Antibody Fv designs against a Termititenax XRE-family regulator

The target was a helix-turn-helix XRE-family transcriptional regulator from Termititenax.

Target sequence: MLKTKKWDSAEHFRDEAEITDYLEYVFADSDPKLIARAIGDVVRARGMLTAARHTGLTKAGLYRSLSESGDPKLSTITKVADFLGYRMAFLPKTKSGKRRQAKAA

Starting Fv, with heavy (HC) and light (LC) chains each numbered sequentially: VH: DVKLVESGGGLVKLGGSLKLSCAASGFTLSSYWMSWVRQTPEKRLELVAVISALTSRGYYPDTVKGRFTISRDNAQNTLYLQMSSLKSEDTALYYCARIFINYQDDKTYWGQGTTLTVSS VL: DVVMTQTPLSLPVSLGDQASISCRSSQSLLDSYSNTYRHWYLQKPGQSPKLLIYKISNRASGVPDRFSGSGSGTDFTLKISRVEAEDLGVYFCSQQFFSHTTFGGGTKLEIK

Here is the predicted structure of the unmutated complex.
Amino acid sequence: MLKTKKWDSAEHFRDEAEITDYLEYVFADSDPKLIARAIGDVVRARGMLTAARHTGLTKAGLYRSLSESGDPKLSTITKVADFLGYRMAFLPKTKSGKRRQAKAA
Amino acid sequence: DVKLVESGGGLVKLGGSLKLSCAASGFTLSSYWMSWVRQTPEKRLELVAVISALTSRGYYPDTVKGRFTISRDNAQNTLYLQMSSLKSEDTALYYCARIFINYQDDKTYWGQGTTLTVSS
Amino acid sequence: DVVMTQTPLSLPVSLGDQASISCRSSQSLLDSYSNTYRHWYLQKPGQSPKLLIYKISNRASGVPDRFSGSGSGTDFTLKISRVEAEDLGVYFCSQQFFSHTTFGGGTKLEIK
């Protein structure tokens, strides 16, 4: 009995707030391969066929581009963000402790 | 110097309630995913609560869901764990912990822990 | 949920021995994110856990190079090339995965 079950994050999201926190969590890593896969997990949770129809992209193309081996075009990302109900934004990185040290006189 | 100091542990009867506190210094607590991790008498580690940085939402395993609530006070830089309907299996050493590694942050921080004992 | 199985539970050694501790997760993840976010902690007597190895094979700051980590798929391993007295304690593996982070049951490294 040494079989392992494959974990698919798409099967485990319970609500929209959890999806938002998951995406923020992965985006903090800044590794584009992990980011692409995380977006793909959310798209699979919402339905890959529905995503393809909404974005005008093929199902096969979405699978490939939103995998760890994918390199999605910016246009793919913007269309997928729209499908998922998000807008893209730049947020400043957190600088742990450094600004507090400057103020801690 | 990052420091986490837990307090509020003690002896509580079955079905009782207790609130733990964790004072953080050396970093802005609200900028990080924060957690409570307990260590049972058998020395097993269990994540019992997580609070997200962006949405401040709490996440819990089924063993404590509905009974435990994680929260924070950003002005006081303090993390909390409100526990209710306590069971004997909740007896443990409770750590406040910043343990989520990412590309920009390869460090973890744990307090010294505060002990909860649930008596019958 | 993900169960982390850690072996052995107890590892008696002599100083200077090589030691090896294994960890297996109950689930193989579809992406490499969770497969790479596997860590090792050491808890010395009377202390809280301290990070040793993060993301499979990276040594935390101040960790001697006698500690090394490796792994693939659901399996990952911590090795100590030459055990010193300061290495004694309980080792925990961990899989960091969003709010689903889990820990192994621990391996007590102790002198024979």

Every structure and binding effect described here was computed, not measured.

1. Checked in silico, HC glycine 26 to tyrosine, HC tyrosine 59 to asparagine, LC tyrosine 33 to glycine and LC phenylalanine 97 to lysine looked like a downgrade from the starting design. HC Asn59 lost the tyrosine's hydrogen bond to target Asp21, and LC Gly33 gave up target Leu34 and Glu68. LC Lys97 still met target Trp7, but HC Tyr26 found no lasting partner, and the Fv moved.

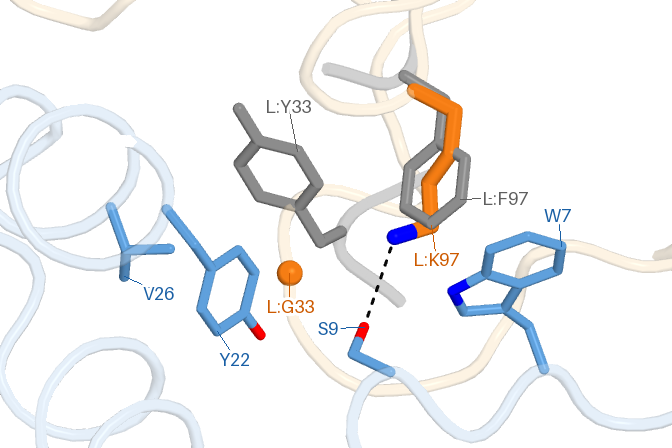
LC tyrosine 33 to glycine and phenylalanine 97 to lysine near target Trp7 and Tyr22, with the old binder laid onto the new pose (old side chains gray, new orange, target blue). Throughout, dashed lines are the polar contacts of just the one model drawn; some don't hold up in repeat predictions, and the text doesn't count them.

2. Under HC glutamine 104 to tyrosine, LC leucine 29 to phenylalanine and LC tyrosine 33 to asparagine, predicted affinity moved upward. HC Tyr104 kept target Lys93, reached Ala28 and hydrogen-bonded to Ser30. LC Phe29 offered target Trp7 an aromatic partner, while LC Asn33 retained target Leu34 but lost Glu68. Either new ring may have helped, and this became the running best.

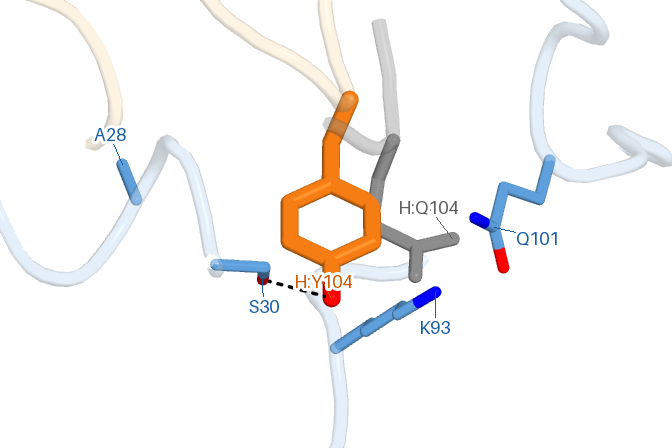
HC glutamine 104 to tyrosine, with target Ala28, Ser30 and Lys93.

3. The replacements HC serine 52 to lysine, HC leucine 54 to asparagine, LC leucine 30 to glutamine and LC glutamine 96 to tyrosine weakened predicted affinity. HC Lys52 formed salt bridges with target Asp21 and Glu24, but lost the serine's hydrogen bond. HC Asn54 left target Thr20 and Glu24, LC Gln30 only grazed target Lys6, and LC Tyr96 touched target Tyr25 without the former hydrogen bond. The new charge pairs apparently could not compensate.

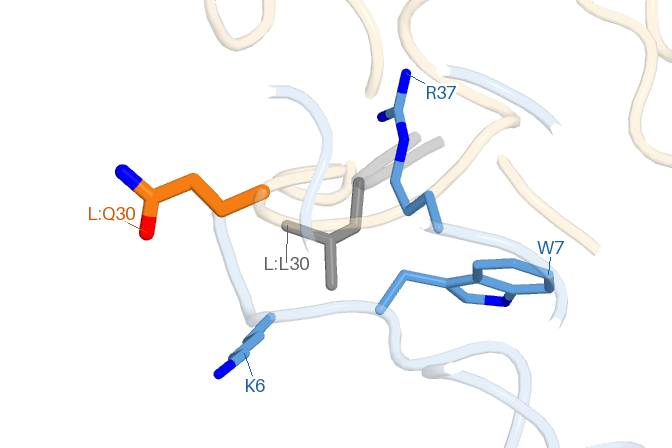
LC leucine 30 to glutamine, with target Lys6, Trp7 and Arg37.

4. Within HC, changing serine 52 to histidine, tyrosine 59 to methionine and tyrosine 104 to arginine sharply decreased predicted affinity. No reliable complex emerged, so the new contacts could not be read. The replacements had removed hydroxyl-bearing residues that bonded to target Asp21 and Ser30, a plausible cause.

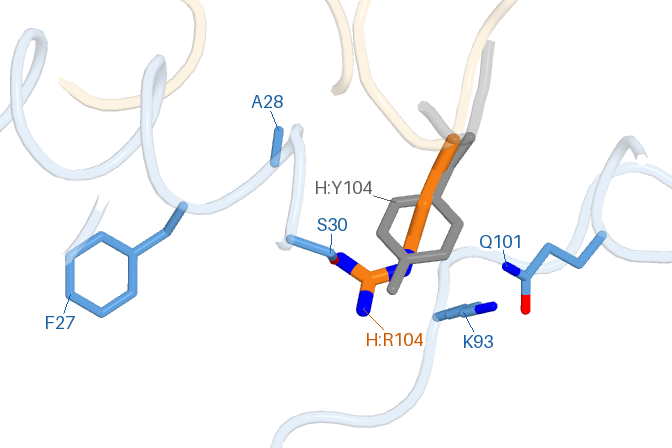
HC tyrosine 104 to arginine near target Ala28, Ser30 and Lys93, with the variant laid onto the earlier design's pose.

5. With HC alanine 53 to lysine, HC tyrosine 103 to glycine and LC threonine 101 to valine in place, the binder was predicted to outperform the running best. HC Lys53 turned a glancing contact with target Glu24 into a salt bridge. HC Gly103 traded a ring against target Asp29 for main-chain hydrogen bonds to Ala28 and Asp29, perhaps by letting the loop approach more closely. LC position 101 stayed off the interface. All three were carried forward.

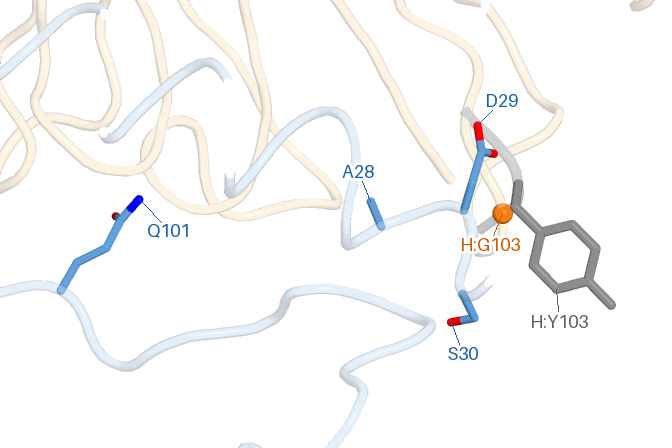
HC tyrosine 103 to glycine, with target Ala28 and Asp29.

6. Given HC arginine 57 to tyrosine, LC serine 34 to leucine, LC tyrosine 37 to phenylalanine and LC phenylalanine 98 to arginine, the target was expected to be held far more weakly. HC Tyr57 reduced a salt bridge with target Asp15 to a hydrogen bond. LC Leu34 and Phe37 lost hydrogen bonds to target Glu68 and Asp29, respectively. LC Arg98 paired with target Glu18 but put a charge among Phe13, Tyr22 and Tyr25, probably a poor setting for it.

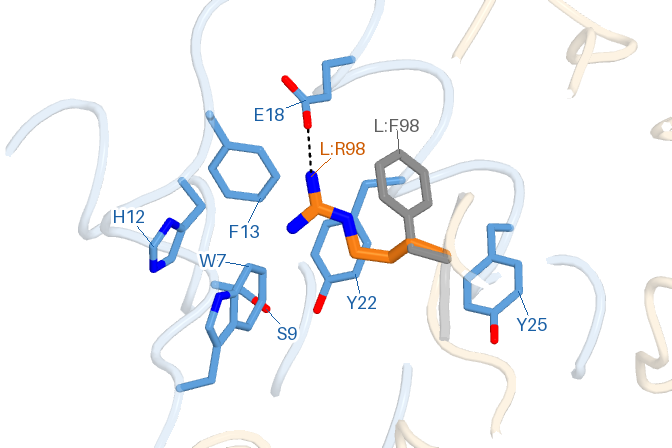
LC phenylalanine 98 to arginine, with target Phe13, Glu18, Tyr22 and Tyr25.

7. Modelled together, HC tyrosine 32 to asparagine, LC asparagine 35 to proline, LC phenylalanine 97 to tyrosine and LC phenylalanine 98 to tryptophan looked like a downgrade. LC Pro35 gained hydrophobic neighbours, and LC Tyr97 hydrogen-bonded to target Trp7 and Ser9. However, LC Trp98 lost the main-chain bond to target Tyr25, HC Asn32 let go of target Ser96, and the HC 103–104 segment left target Ala28. The larger rings may have displaced the Fv.

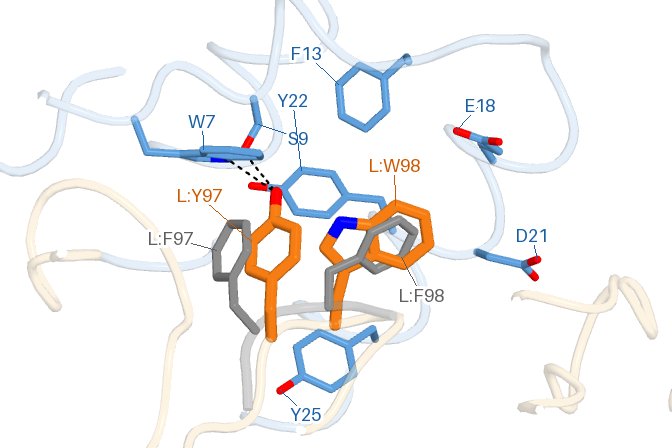
LC phenylalanine 98 to tryptophan and phenylalanine 97 to tyrosine, with target Trp7, Ser9, Tyr22 and Tyr25.

8. Under HC serine 30 to glycine, HC phenylalanine 100 to tyrosine, HC glycine 103 to asparagine and LC serine 34 to glycine, computed affinity rose. HC Tyr100 reached target Tyr25, which the phenylalanine no longer held. HC Asn103 lost the bond to target Ala28 but gripped Asp29 through both side chain and main chain. HC position 30 remained unengaged. LC Gly34 gave up target Glu68, while nearby LC Ser32 gained hydrogen bonds to target Trp7 and Arg37, possibly because the loop relaxed. This became the running best.

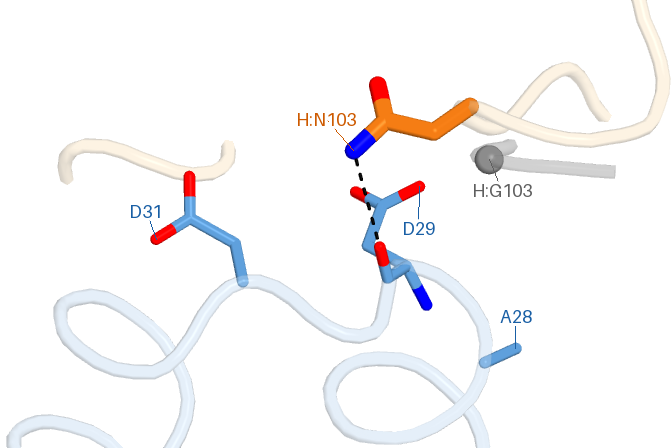
HC glycine 103 to asparagine, with target Ala28, Asp29 and Asp31.

9. The combination of HC tyrosine 59 to histidine, LC serine 32 to glycine and LC phenylalanine 98 to glutamine greatly weakened predicted affinity. The Fv could not be placed with confidence. HC Tyr59 had bonded to target Asp21, LC Ser32 to the target Trp7 backbone, and LC Phe98 had lain against target Tyr22 and Tyr25. Any of these losses could have mattered.

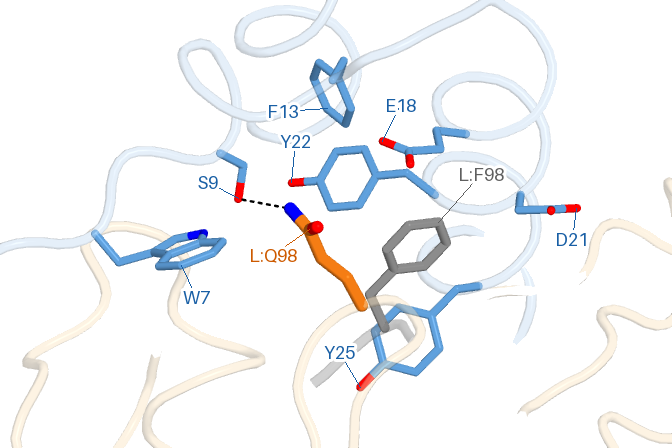
LC phenylalanine 98 to glutamine, with target Glu18, Asp21, Tyr22 and Tyr25.

10. Within the binder, changing HC phenylalanine 27 to lysine, HC tyrosine 59 to phenylalanine and LC phenylalanine 97 to isoleucine decreased predicted affinity. HC position 27 stayed marginal. HC Phe59 kept target Glu18 but, lacking the hydroxyl, lost Asp21. LC Ile97 kept target Trp7 but no longer reached Tyr22, and LC Ser32 lost its hydrogen bonds as the Fv shifted.

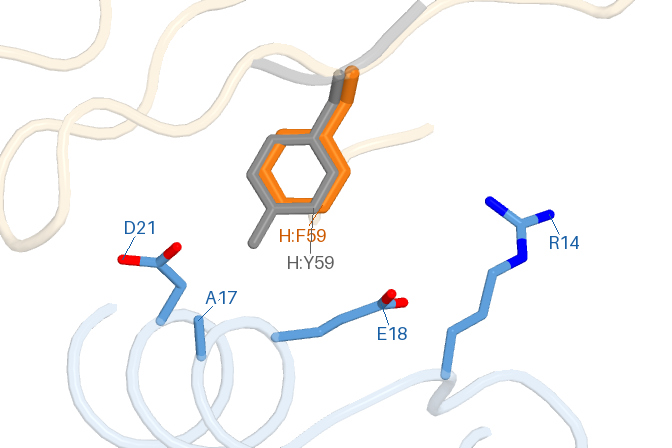
HC tyrosine 59 to phenylalanine, with target Glu18 and Asp21.

11. With HC serine 52 to aspartate, HC tyrosine 109 to phenylalanine and LC phenylalanine 29 to leucine, the model fell far below the running best. HC Asp52 put a carboxylate beside target Asp21, where serine had made a hydrogen bond. Repulsion was the likeliest explanation, especially as HC Trp33 and Lys53 also lost contacts with that acidic patch. LC Leu29 still touched target Trp7, and HC position 109 remained outside the interface.

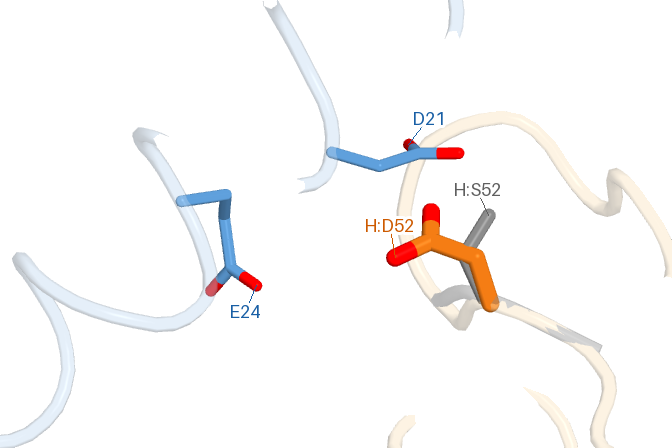
HC serine 52 to aspartate, with target Asp21 and Glu24.

12. Given HC threonine 55 to serine, HC arginine 98 to tyrosine, HC asparagine 102 to aspartate and LC phenylalanine 97 to isoleucine, the predicted hold was far weaker. HC Ser55 kept its hydrogen bonding to target Asp21 but, without the methyl group, lost packing against Ala17, Thr20 and Asp21. HC Asp102 paired with target Lys98 and Arg99, yet sat beside the like-charged Asp29. HC Tyr98 was peripheral, and LC Ile97 again missed target Tyr22.

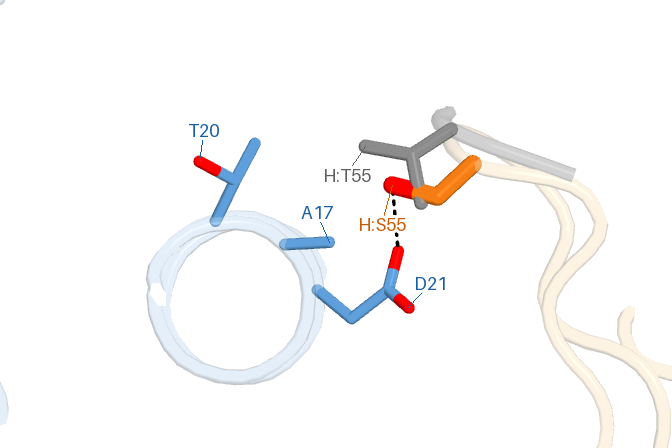
HC threonine 55 to serine, with target Ala17, Thr20 and Asp21.

13. Checked in silico, HC tyrosine 32 to lysine, leucine 54 to isoleucine and threonine 55 to serine looked like a step down. HC Lys32 lost target Ser96, HC Ile54 kept target Glu24 but not Thr20, and HC Ser55 again bonded without packing. Thinner coverage of that helix probably contributed. LC Ser32 also lost its hydrogen bonds, which these HC replacements did not readily explain.

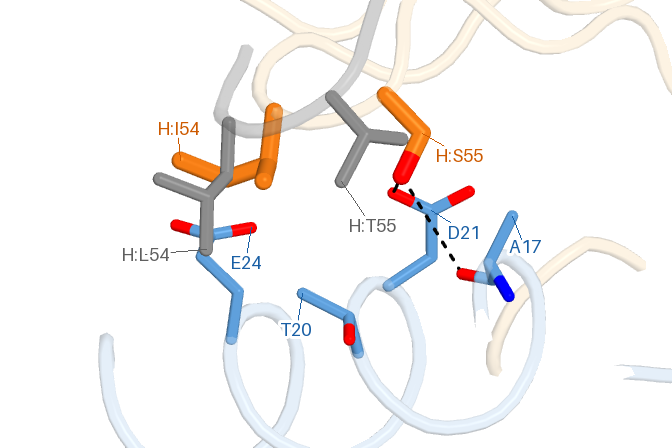
HC threonine 55 to serine and leucine 54 to isoleucine, with target Ala17, Thr20, Asp21 and Glu24.

14. Under HC asparagine 102 to phenylalanine, HC asparagine 103 to arginine and LC phenylalanine 97 to isoleucine, predicted affinity moved downward. HC Phe102 turned a marginal position into packing against target Tyr25 and Ala28. HC Arg103, however, lost the asparagine's bond to the target Asp29 backbone and formed no salt bridge in return. LC Ile97 once more fell short of target Tyr22, and the Fv sat differently.

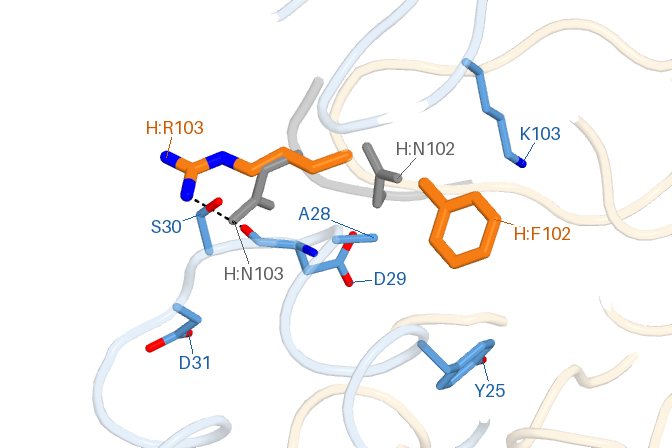
HC asparagine 103 to arginine and asparagine 102 to phenylalanine, with target Tyr25, Ala28 and Asp29.

15. The replacements HC arginine 57 to lysine, LC phenylalanine 97 to leucine and LC phenylalanine 98 to leucine weakened predicted affinity. HC Lys57 preserved the salt bridge to target Asp15. LC Leu97 lost target Tyr22, and LC Leu98 kept its neighbours but not its main-chain bond to target Tyr25. Aliphatic side chains seemed to fit this aromatic surface less well.

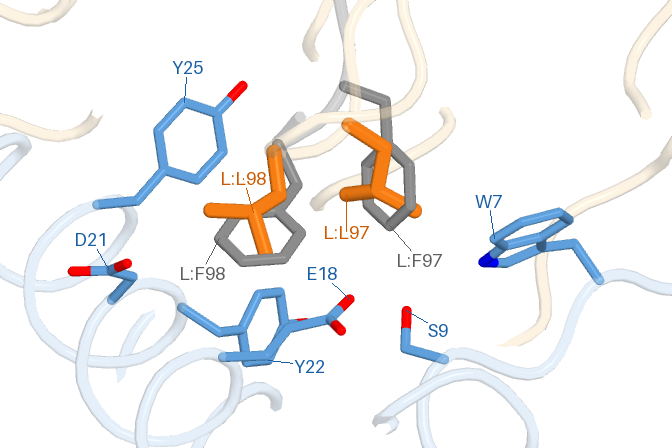
LC phenylalanine 98 and phenylalanine 97 to leucine, with target Trp7, Tyr22 and Tyr25.

Design 8, which included the replacements from designs 2 and 5, finished best, with a confidently modelled interface and far better predicted binding than the start.

Final sequence: VH: DVKLVESGGGLVKLGGSLKLSCAASGFTLGSYWMSWVRQTPEKRLELVAVISKLTSRGYYPDTVKGRFTISRDNAQNTLYLQMSSLKSEDTALYYCARIYINNYDDKTYWGQGTTLTVSS VL: DVVMTQTPLSLPVSLGDQASISCRSSQSFLDSNGNTYRHWYLQKPGQSPKLLIYKISNRASGVPDRFSGSGSGTDFTLKISRVEAEDLGVYFCSQQFFSHVTFGGGTKLEIK

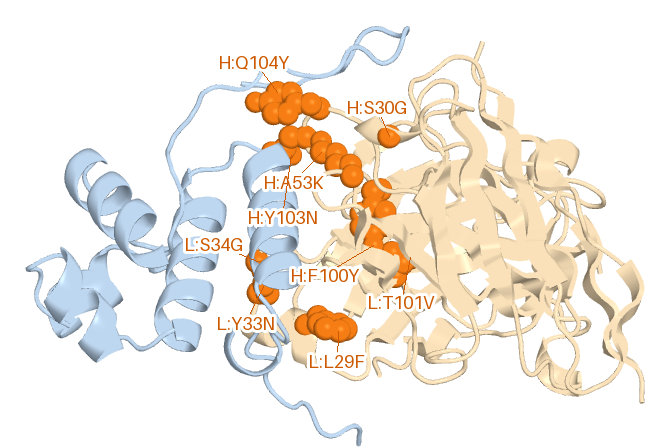
The final complex, with the target pale blue, the binder pale orange and side chains that differ from the start as orange spheres.

Since replacements always came in groups, preferences at single positions remained inferences. On the target's acidic helix, the predictions favored hydroxyls at HC Ser52, Thr55 and Tyr59 around Asp21, with HC Trp33 and Leu54 packed alongside. They favored positive charge at HC 53 for target Glu24 and at HC 57 for target Asp15.

For target Trp7, Tyr22 and Tyr25, they favored rings: phenylalanine at LC 29, 97 and 98, and tyrosine at HC 100. Target Asp29 suited the hydrogen bonding of HC Asn103 and LC Tyr37, with HC Tyr104 beside target Ser30. Small residues at LC 32 and 34, serine and glycine, accompanied close contact with target Trp7.

The predictions argued against acids beside target Asp21 or Asp29, bulk at HC 52, trimming HC Thr55, and replacing HC Tyr59 or either LC Phe97 or Phe98. New salt bridges did not rescue designs that also gave up established hydrogen bonds and packing.